# Design review: an antibody Fv against ribosomal protein uL24

The starting design is an antibody Fv that lies across strands and loops of large ribosomal subunit protein uL24 from Legionella pneumophila. All structures and binding outcomes here are computed, not measured.

Target sequence: MKRIKSGDEVIVIAGKSKGHIGKVLRVIDDAVVVEGGNLIKKHIKPNPQKPENKGGIITREAPLHVSNVAHYNPVTKKADKVGFKYLESNGVSKKVRYYKSNNEIIDRI

Starting design: VH: QVQLVQSGAEVKKPGASVKVSCKAFGYNFTFYDIHWVRQAPGQGLEWVGWINYNTGKTNYAQKFQGRVTMTRDTSISTAYMELSRLRSDDTAVYYCARDLALGQGLGIWGQGTMVTVSS VL: DIQMTQSPSSVSASVGDRVTIACRASESVEVFLNWYQQRPGKAPQLLIYAANFLKSGVPSRFSGSGSGTDFTLTINSLQPEDFATYYCQQTIDLPWTFGGGTKLEIK

A model of the two together, with the target as the first chain:
Amino acid sequence: MKRIKSGDEVIVIAGKSKGHIGKVLRVIDDAVVVEGGNLIKKHIKPNPQKPENKGGIITREAPLHVSNVAHYNPVTKKADKVGFKYLESNGVSKKVRYYKSNNEIIDRI
Amino acid sequence: QVQLVQSGAEVKKPGASVKVSCKAFGYNFTFYDIHWVRQAPGQGLEWVGWINYNTGKTNYAQKFQGRVTMTRDTSISTAYMELSRLRSDDTAVYYCARDLALGQGLGIWGQGTMVTVSS
Amino acid sequence: DIQMTQSPSSVSASVGDRVTIACRASESVEVFLNWYQQRPGKAPQLLIYAANFLKSGVPSRFSGSGSGTDFTLTINSLQPEDFATYYCQQTIDLPWTFGGGTKLEIK
């Protein structure tokens, strides 16, 4: 079971975007793309050969290594670690993630 | 396993059209965009365009605008690229490829479809 | 369109060698630079994305570096399966563009 999944709320704990809190948009191997995190701005120069291109600035999230993010616990409002445990329901055991600081379950059933 | 399987090789005359299919296996087809890249014999890679699988929105390289149409059929997890008014310099292997996510790169490639345009 | 220039166009090397391949963009692509490997007769395979992230399953002897306009792919301790053509690609602007390729040949 992966520690971080798409849709998780995370906080950036290292690098240029340190302190940013956002939703994981996608997980790619050892990288994550976080909404609003590690924003890259590119200045697009006006192109005289294409008069419709007036230039401007675009922004785009660059990937972050998974080691540079942590789960954000919405109750404690701090970075947190996750643990794994099993929940029993009707004789079925399901592995879920939980916040270690307050034992709240992360995964929805 | 995740894979993209393309339709077989095509031989066409100048002025004709070709439609290449790209069938996806092993993942939710609606979560990833499909790109098309071609490679002329002995040459490098050239991006043709993409289709957002979920919305069907497309973007084509300018040199193909007006000649290429990219579509998808979600019920059979298949993307298509149709190139019309073929010329001899359209002779190439045409690849479909799946975006990793959010334009980060082409992580899964089809095996390629050779399209030969000759008189 | 952003032009991607690779150098050298070919390189001869022996198993065990360290090889570097350069890629230059005509304007900044920030970190949105990928590297692909293509073995003869095969489809390309992604090696590196976002300049220095190694795709899962790619051996650790491959690494990428750079930002802005100048990028390098490094292969430490070449293996027989590494003799292929390598392409860089930018993904900051449409159309996406590839470098012309660097053919790595056995000496």

Binder residues carry H: for the heavy chain or L: for the light chain, and target residues have no prefix. Numbering runs sequentially along each chain.

CDR-H3 rests against L25, R26, I28, V33 and P63 and makes backbone hydrogen bonds to R60. The light chain adds the rings of L:F32, L:Y49 and L:F53. Salt bridges join L:K55 to D29, and both L:E27 and L:D93 to K42.

1. H:L100I + L:K55N ranks far lower than the start. Before mutation, H:L100 in CDR-H3 leans on I28 and L:K55 in CDR-L2 pairs with D29. The variant has no reliable placement on the target. Either the altered branching or the lost positive charge could be responsible.

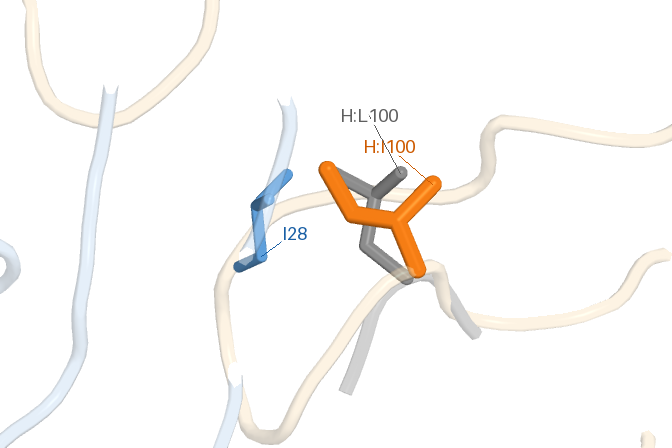
H:L100I is laid onto the earlier pose beside I28, with the old side chain gray, the new one orange and target residues blue. The close-ups each come from a single predicted structure, whose polar contacts are dashed; only those that persist from model to model count as bonds in the text.

2. L:V31Y is a far poorer predicted binder than the start. This CDR-L1 valine only grazes A62, yet with tyrosine the pose becomes uncertain. There may be too little room for a ring.

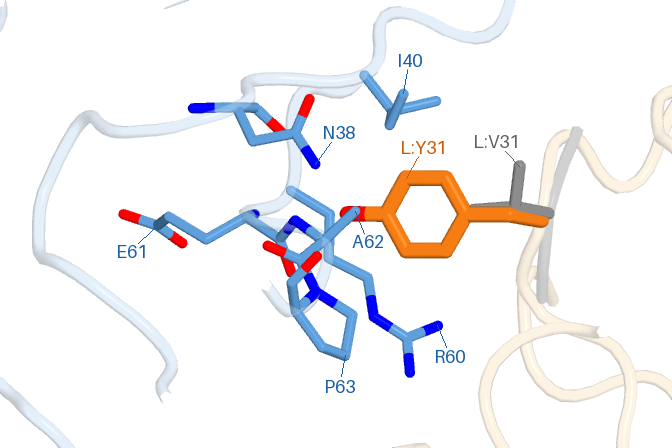
L:V31Y is overlaid on the earlier pose near I40, R60, A62 and P63.

3. H:A101G ranks far below the start. The CDR-H3 alanine rests against R26, and the glycine variant cannot be placed with confidence. Removing the methyl group may cost packing or loosen the loop more than this version of the interface can absorb.

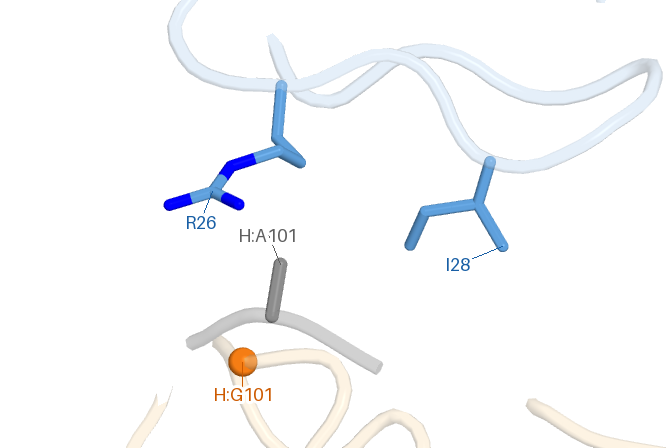
H:A101G is superimposed on the earlier pose with R26 and I28.

4. L:S56H ranks about level with the start and is not kept. At this CDR-L2 position, both serine and histidine touch D29 and make a backbone hydrogen bond to it. A main-chain bond plausibly depends little on the side chain.

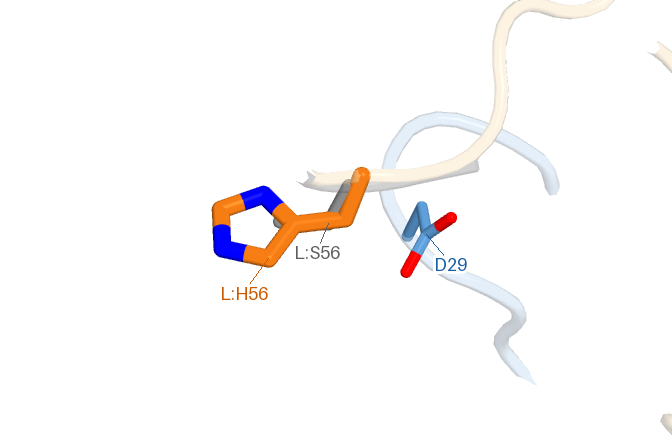
L:S56H is shown beside D29.

5. With L:S28R + L:F53W, the design ranks far lower than the start and has no dependable pose. L:S28 in CDR-L1 originally brushes K42, while L:F53 in CDR-L2 covers A31, P63, L64 and H65. Arginine may repel K42, or tryptophan may overfill the phenylalanine's site.

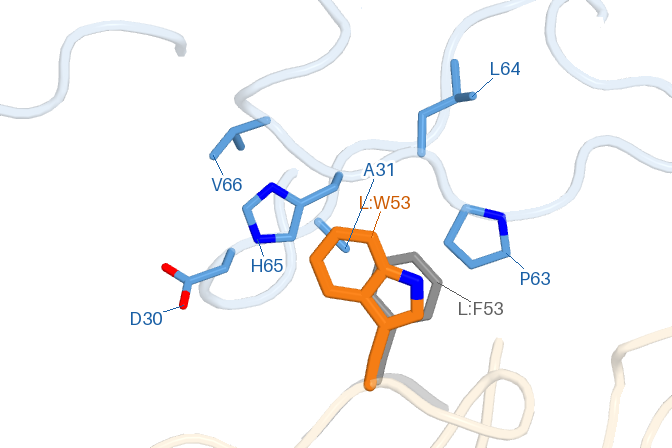
L:F53W is laid onto the earlier pose among A31, P63, L64 and H65.

6. H:Q104W + L:I92Y gives a much poorer predicted binder. In the start, H:Q104 in CDR-H3 contacts I28 and P63, and L:I92 in CDR-L3 lies against K42. Both replacements are bulky aromatics, which suggests crowding, but the variant's pose is too uncertain to confirm it.

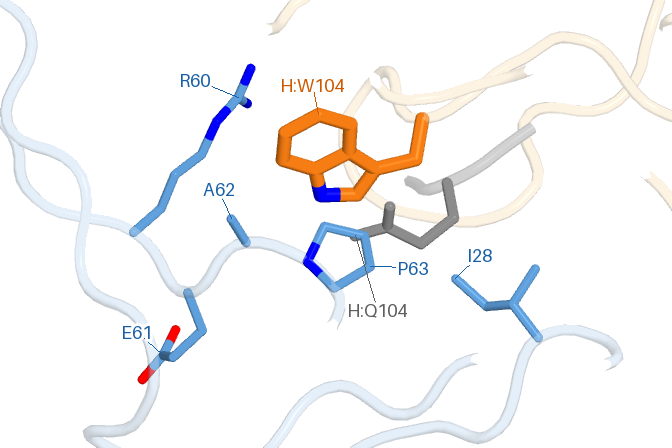
H:Q104W appears with I28, R60 and P63.

7. H:A101G + L:I92K ranks far lower than the start, with no trustworthy pose. The original residues contact R26 and K42, respectively. A lysine beside K42 may be repelled, but the glycine alone causes a large drop in variant 3, so the lysine's effect is unknown.

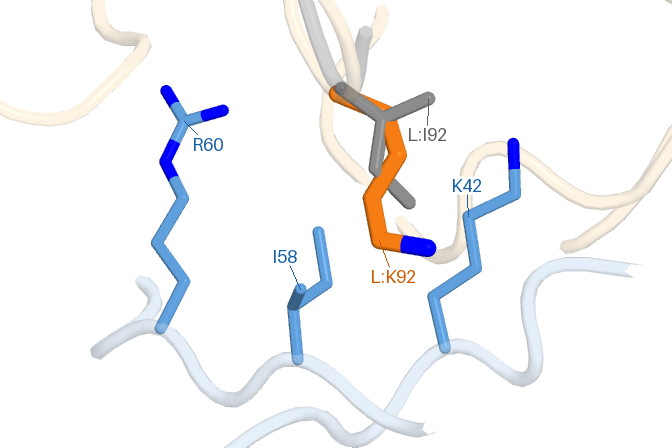
L:I92K is overlaid on the earlier pose near K42, I58 and R60.

8. H:Y32P is a far poorer predicted binder than the start and cannot be placed reliably. The CDR-H1 tyrosine makes only glancing contact with R26, which does not explain so large a drop. Proline may distort the loop, or the ring may support neighboring binder residues.

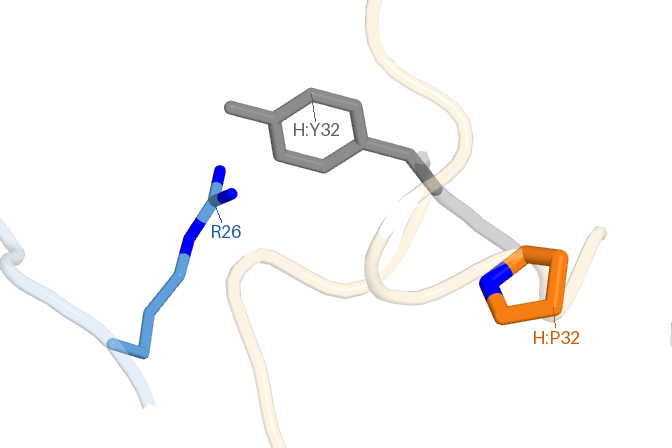
H:Y32P is shown next to R26.

9. H:A101G + H:L102G ranks far below the start. Next to the alanine's contact with R26, H:L102 normally sits against L25 and V33 and makes a backbone hydrogen bond to R60. The variant has no settled pose, perhaps because a run of glycines leaves CDR-H3 too flexible and short of nonpolar surface.

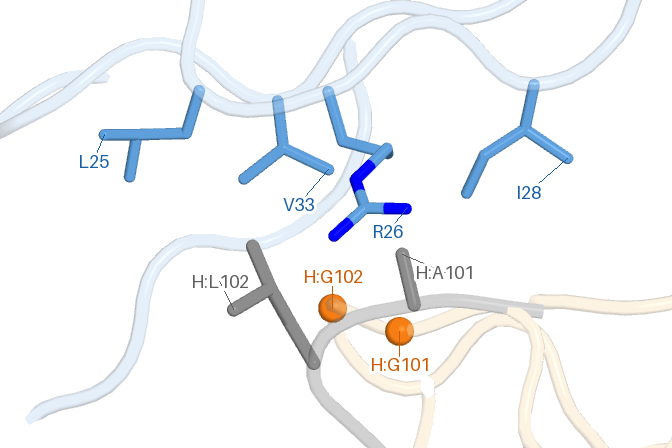
H:A101G + H:L102G is laid onto the earlier pose with L25, R26, I28 and V33.

10. H:L102F + L:V31L ranks much lower than the start, and its placement is uncertain. The mutations enlarge the leucine against L25 and V33 and the valine near A62. Both stay hydrophobic, so size or shape is the likelier problem, at either site.

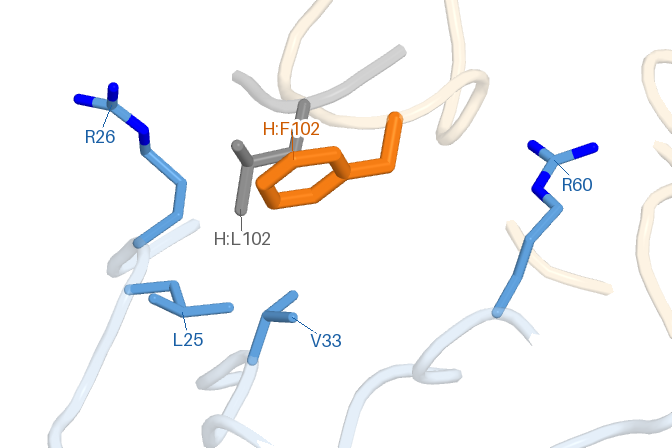
H:L102F appears among L25, R26, V33 and R60.

11. H:F31E + L:D93E ranks higher than the start, and both mutations carry forward. H:E31 in CDR-H1 keeps the backbone hydrogen bond to R26, and L:E93 in CDR-L3 keeps the salt bridge to K42. Elsewhere, L:D1 gains a salt bridge to K50 and L:K55 settles against D29. A negative charge near R26 or a longer reach toward K42 could help, but neither mutation is tested alone.

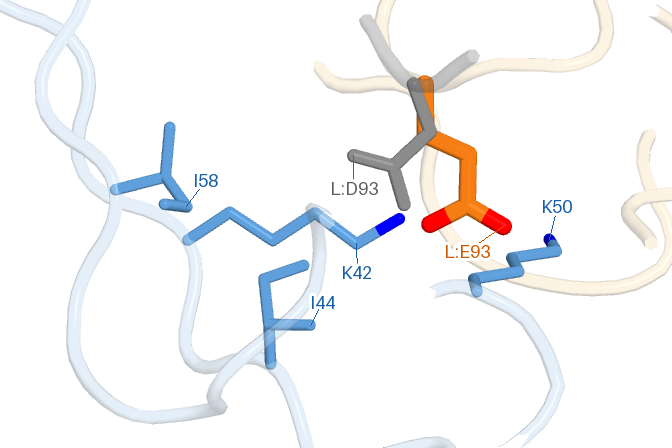
L:D93E is shown with K42, I44, K50 and I58.

12. H:L100T ranks far lower than the best design so far, variant 11. A smaller, polar side chain replaces the leucine against I28, and no reliable pose remains. Threonine branches close to the backbone, like the isoleucine of variant 1, so the site may need leucine's shape as well as its hydrophobicity.

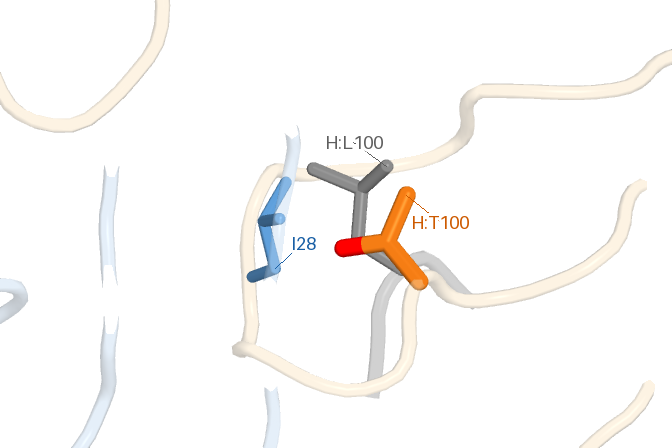
H:L100T is superimposed on the earlier pose beside I28.

13. L:F32S + L:S56D is a much poorer predicted binder than variant 11, with no clear placement. L:F32 in CDR-L1 spans I40, R60 and A62, a surface serine is unlikely to cover. Aspartate also brings a like charge to where L:S56 meets D29. Either change could account for the drop.

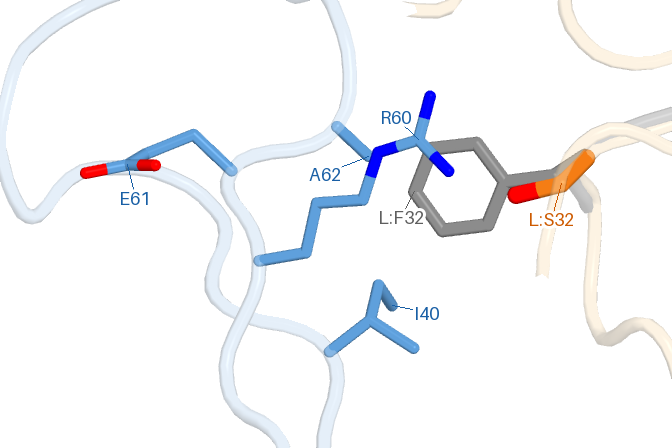
L:F32S is overlaid on the earlier pose near I40, R60 and A62.

14. L:S28V + L:Y49N ranks far below variant 11. In that design, L:S28 makes a backbone hydrogen bond to K42, while framework residue L:Y49 contacts I28 and A31 and hydrogen-bonds to the I28 backbone. The new pose is uncertain. Asparagine may be too polar for I28, or valine may disturb CDR-L1.

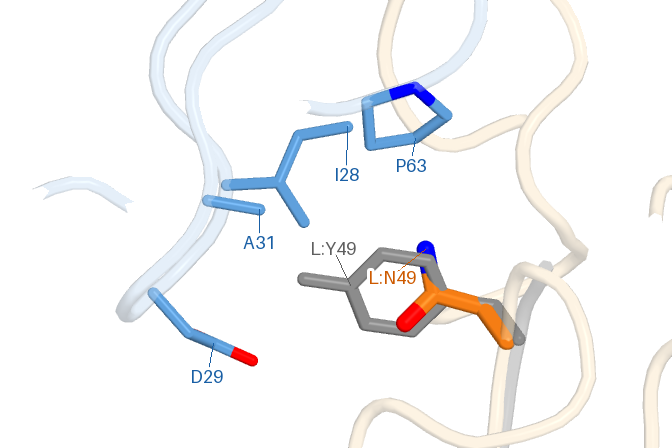
L:Y49N is laid onto the earlier pose with I28, D29, A31 and P63.

15. With H:A101D + L:F32W, the design ranks far lower than variant 11 and lacks a dependable pose. Aspartate could in principle pair with R26, but may fit badly where alanine rests against it. Tryptophan may be too large for the phenylalanine's place on I40, R60 and A62.

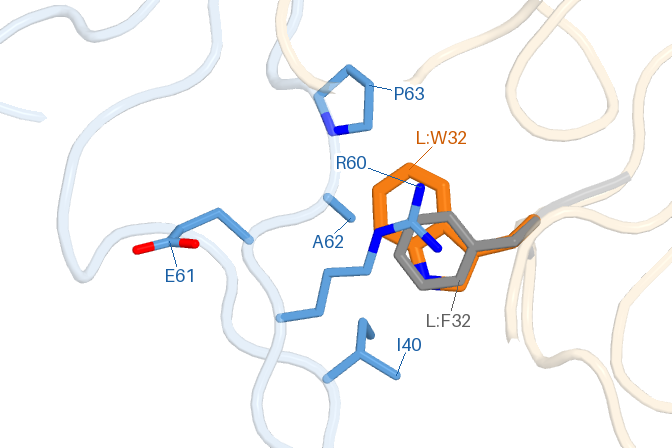
L:F32W is superimposed on the earlier pose near I40, R60 and A62.

16. H:Q104L is a better predicted binder than variant 11 and becomes the best design so far. Glutamine contacts I28 and P63, whereas leucine keeps only P63. L:Y49 gains a hydrogen bond to D29, but H:L102 loses its packing against L25, as do L:K55 and L:S56 against D29. These contacts do not readily explain the gain. A medium-sized nonpolar side chain may simply suit the surface around P63 better than an amide.

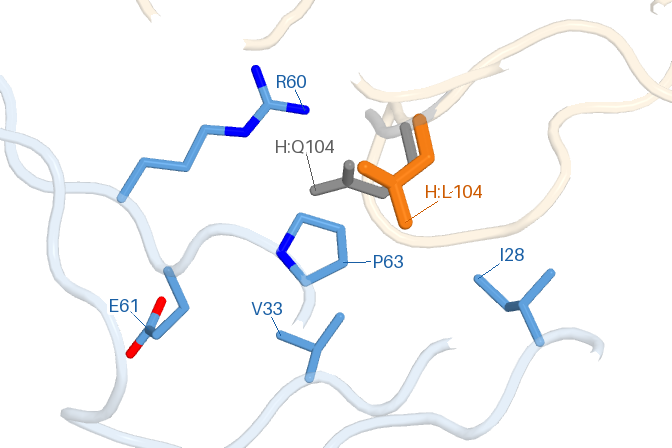
H:Q104L appears with I28, V33, R60 and P63.

17. H:A101G + L:Y49L ranks higher than variant 16, and both mutations are kept. Glycine only skims R26, where alanine rested against it. L:L49 holds on to I28 but gives up the tyrosine's contact with A31 and its hydrogen bonds to I28 and D29. Meanwhile, H:L104 reaches I28 and L:K55 lies against D29 again. Repacking around I28 may accommodate the glycine that is so costly in variant 3, though neither mutation can take the credit alone.

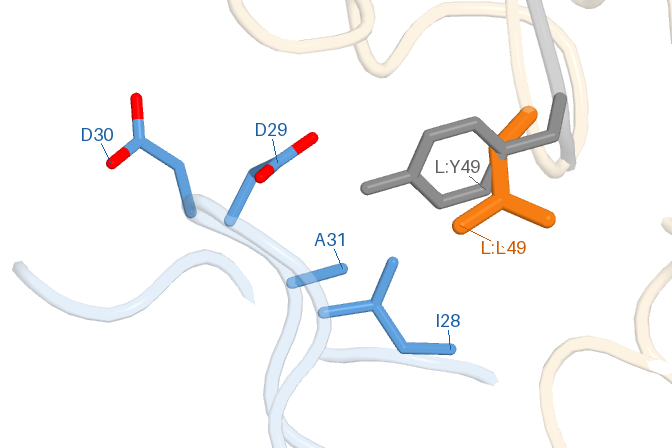
L:Y49L is shown with I28, D29, D30 and A31.

18. H:E31T + H:G103Q ranks about the same as variant 17 and is not carried forward. H:E31 by now only brushes R26, and threonine makes no consistent target contact. In CDR-H3, glutamine preserves the glycine's backbone hydrogen bond to R60, suggesting that the main chain matters most there.

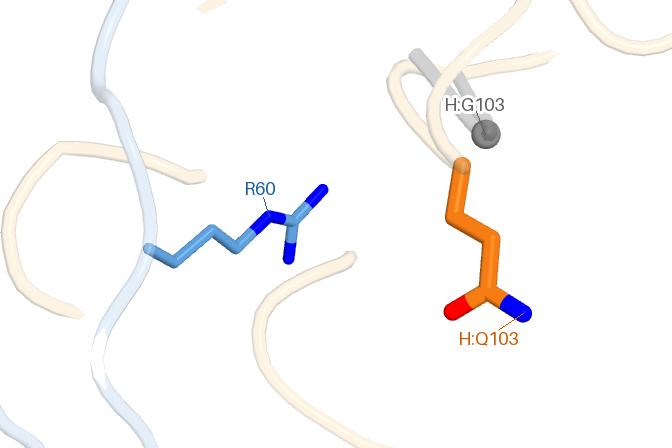
H:G103Q is shown beside R60.

Variant 17 is the best design overall and a far better predicted binder than the start. It carries H:F31E + H:A101G + H:Q104L + L:Y49L + L:D93E, and its interface is modelled with confidence.

Final design: VH: QVQLVQSGAEVKKPGASVKVSCKAFGYNFTEYDIHWVRQAPGQGLEWVGWINYNTGKTNYAQKFQGRVTMTRDTSISTAYMELSRLRSDDTAVYYCARDLGLGLGLGIWGQGTMVTVSS VL: DIQMTQSPSSVSASVGDRVTIACRASESVEVFLNWYQQRPGKAPQLLILAANFLKSGVPSRFSGSGSGTDFTLTINSLQPEDFATYYCQQTIELPWTFGGGTKLEIK

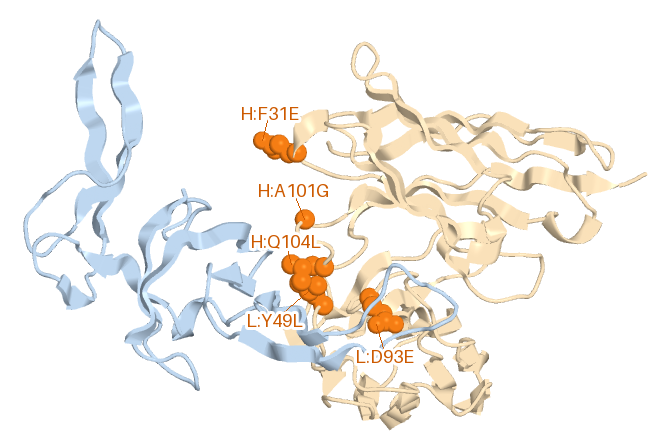
The final complex shows the target in pale blue and the binder in pale orange, with side chains that differ from the start as orange spheres.

Against this target, the predictions favor a closely fitted hydrophobic center. Leucines at H:100, H:104 and L:49 gather around I28, with H:L104 also on P63 and H:L102 on R26 and V33. Phenylalanines suit the broader patches: L:F32 over I40, R60 and A62, and L:F53 over D30, A31 and P63 through H65.

Around that center, they favor backbone hydrogen bonds to R60 from H:L102, H:G103 and L:T91, along with complementary charges: L:K55 against D29 and L:E27 against K42. The glutamates at H:31 and L:93 help when introduced together, though neither is a main contact in the final model. Histidine at L:56 and glutamine at H:103 appear tolerated.

The predictions argue against threonine at H:100, proline at H:32 and tyrosine at L:31. Paired mutations add weaker warnings against larger aromatics at packed sites, small polar replacements for contacting rings, and like charges beside D29 or K42. Glycine at H:101 depends on context, and appears in a higher-ranking design only alongside leucines at H:104 and L:49.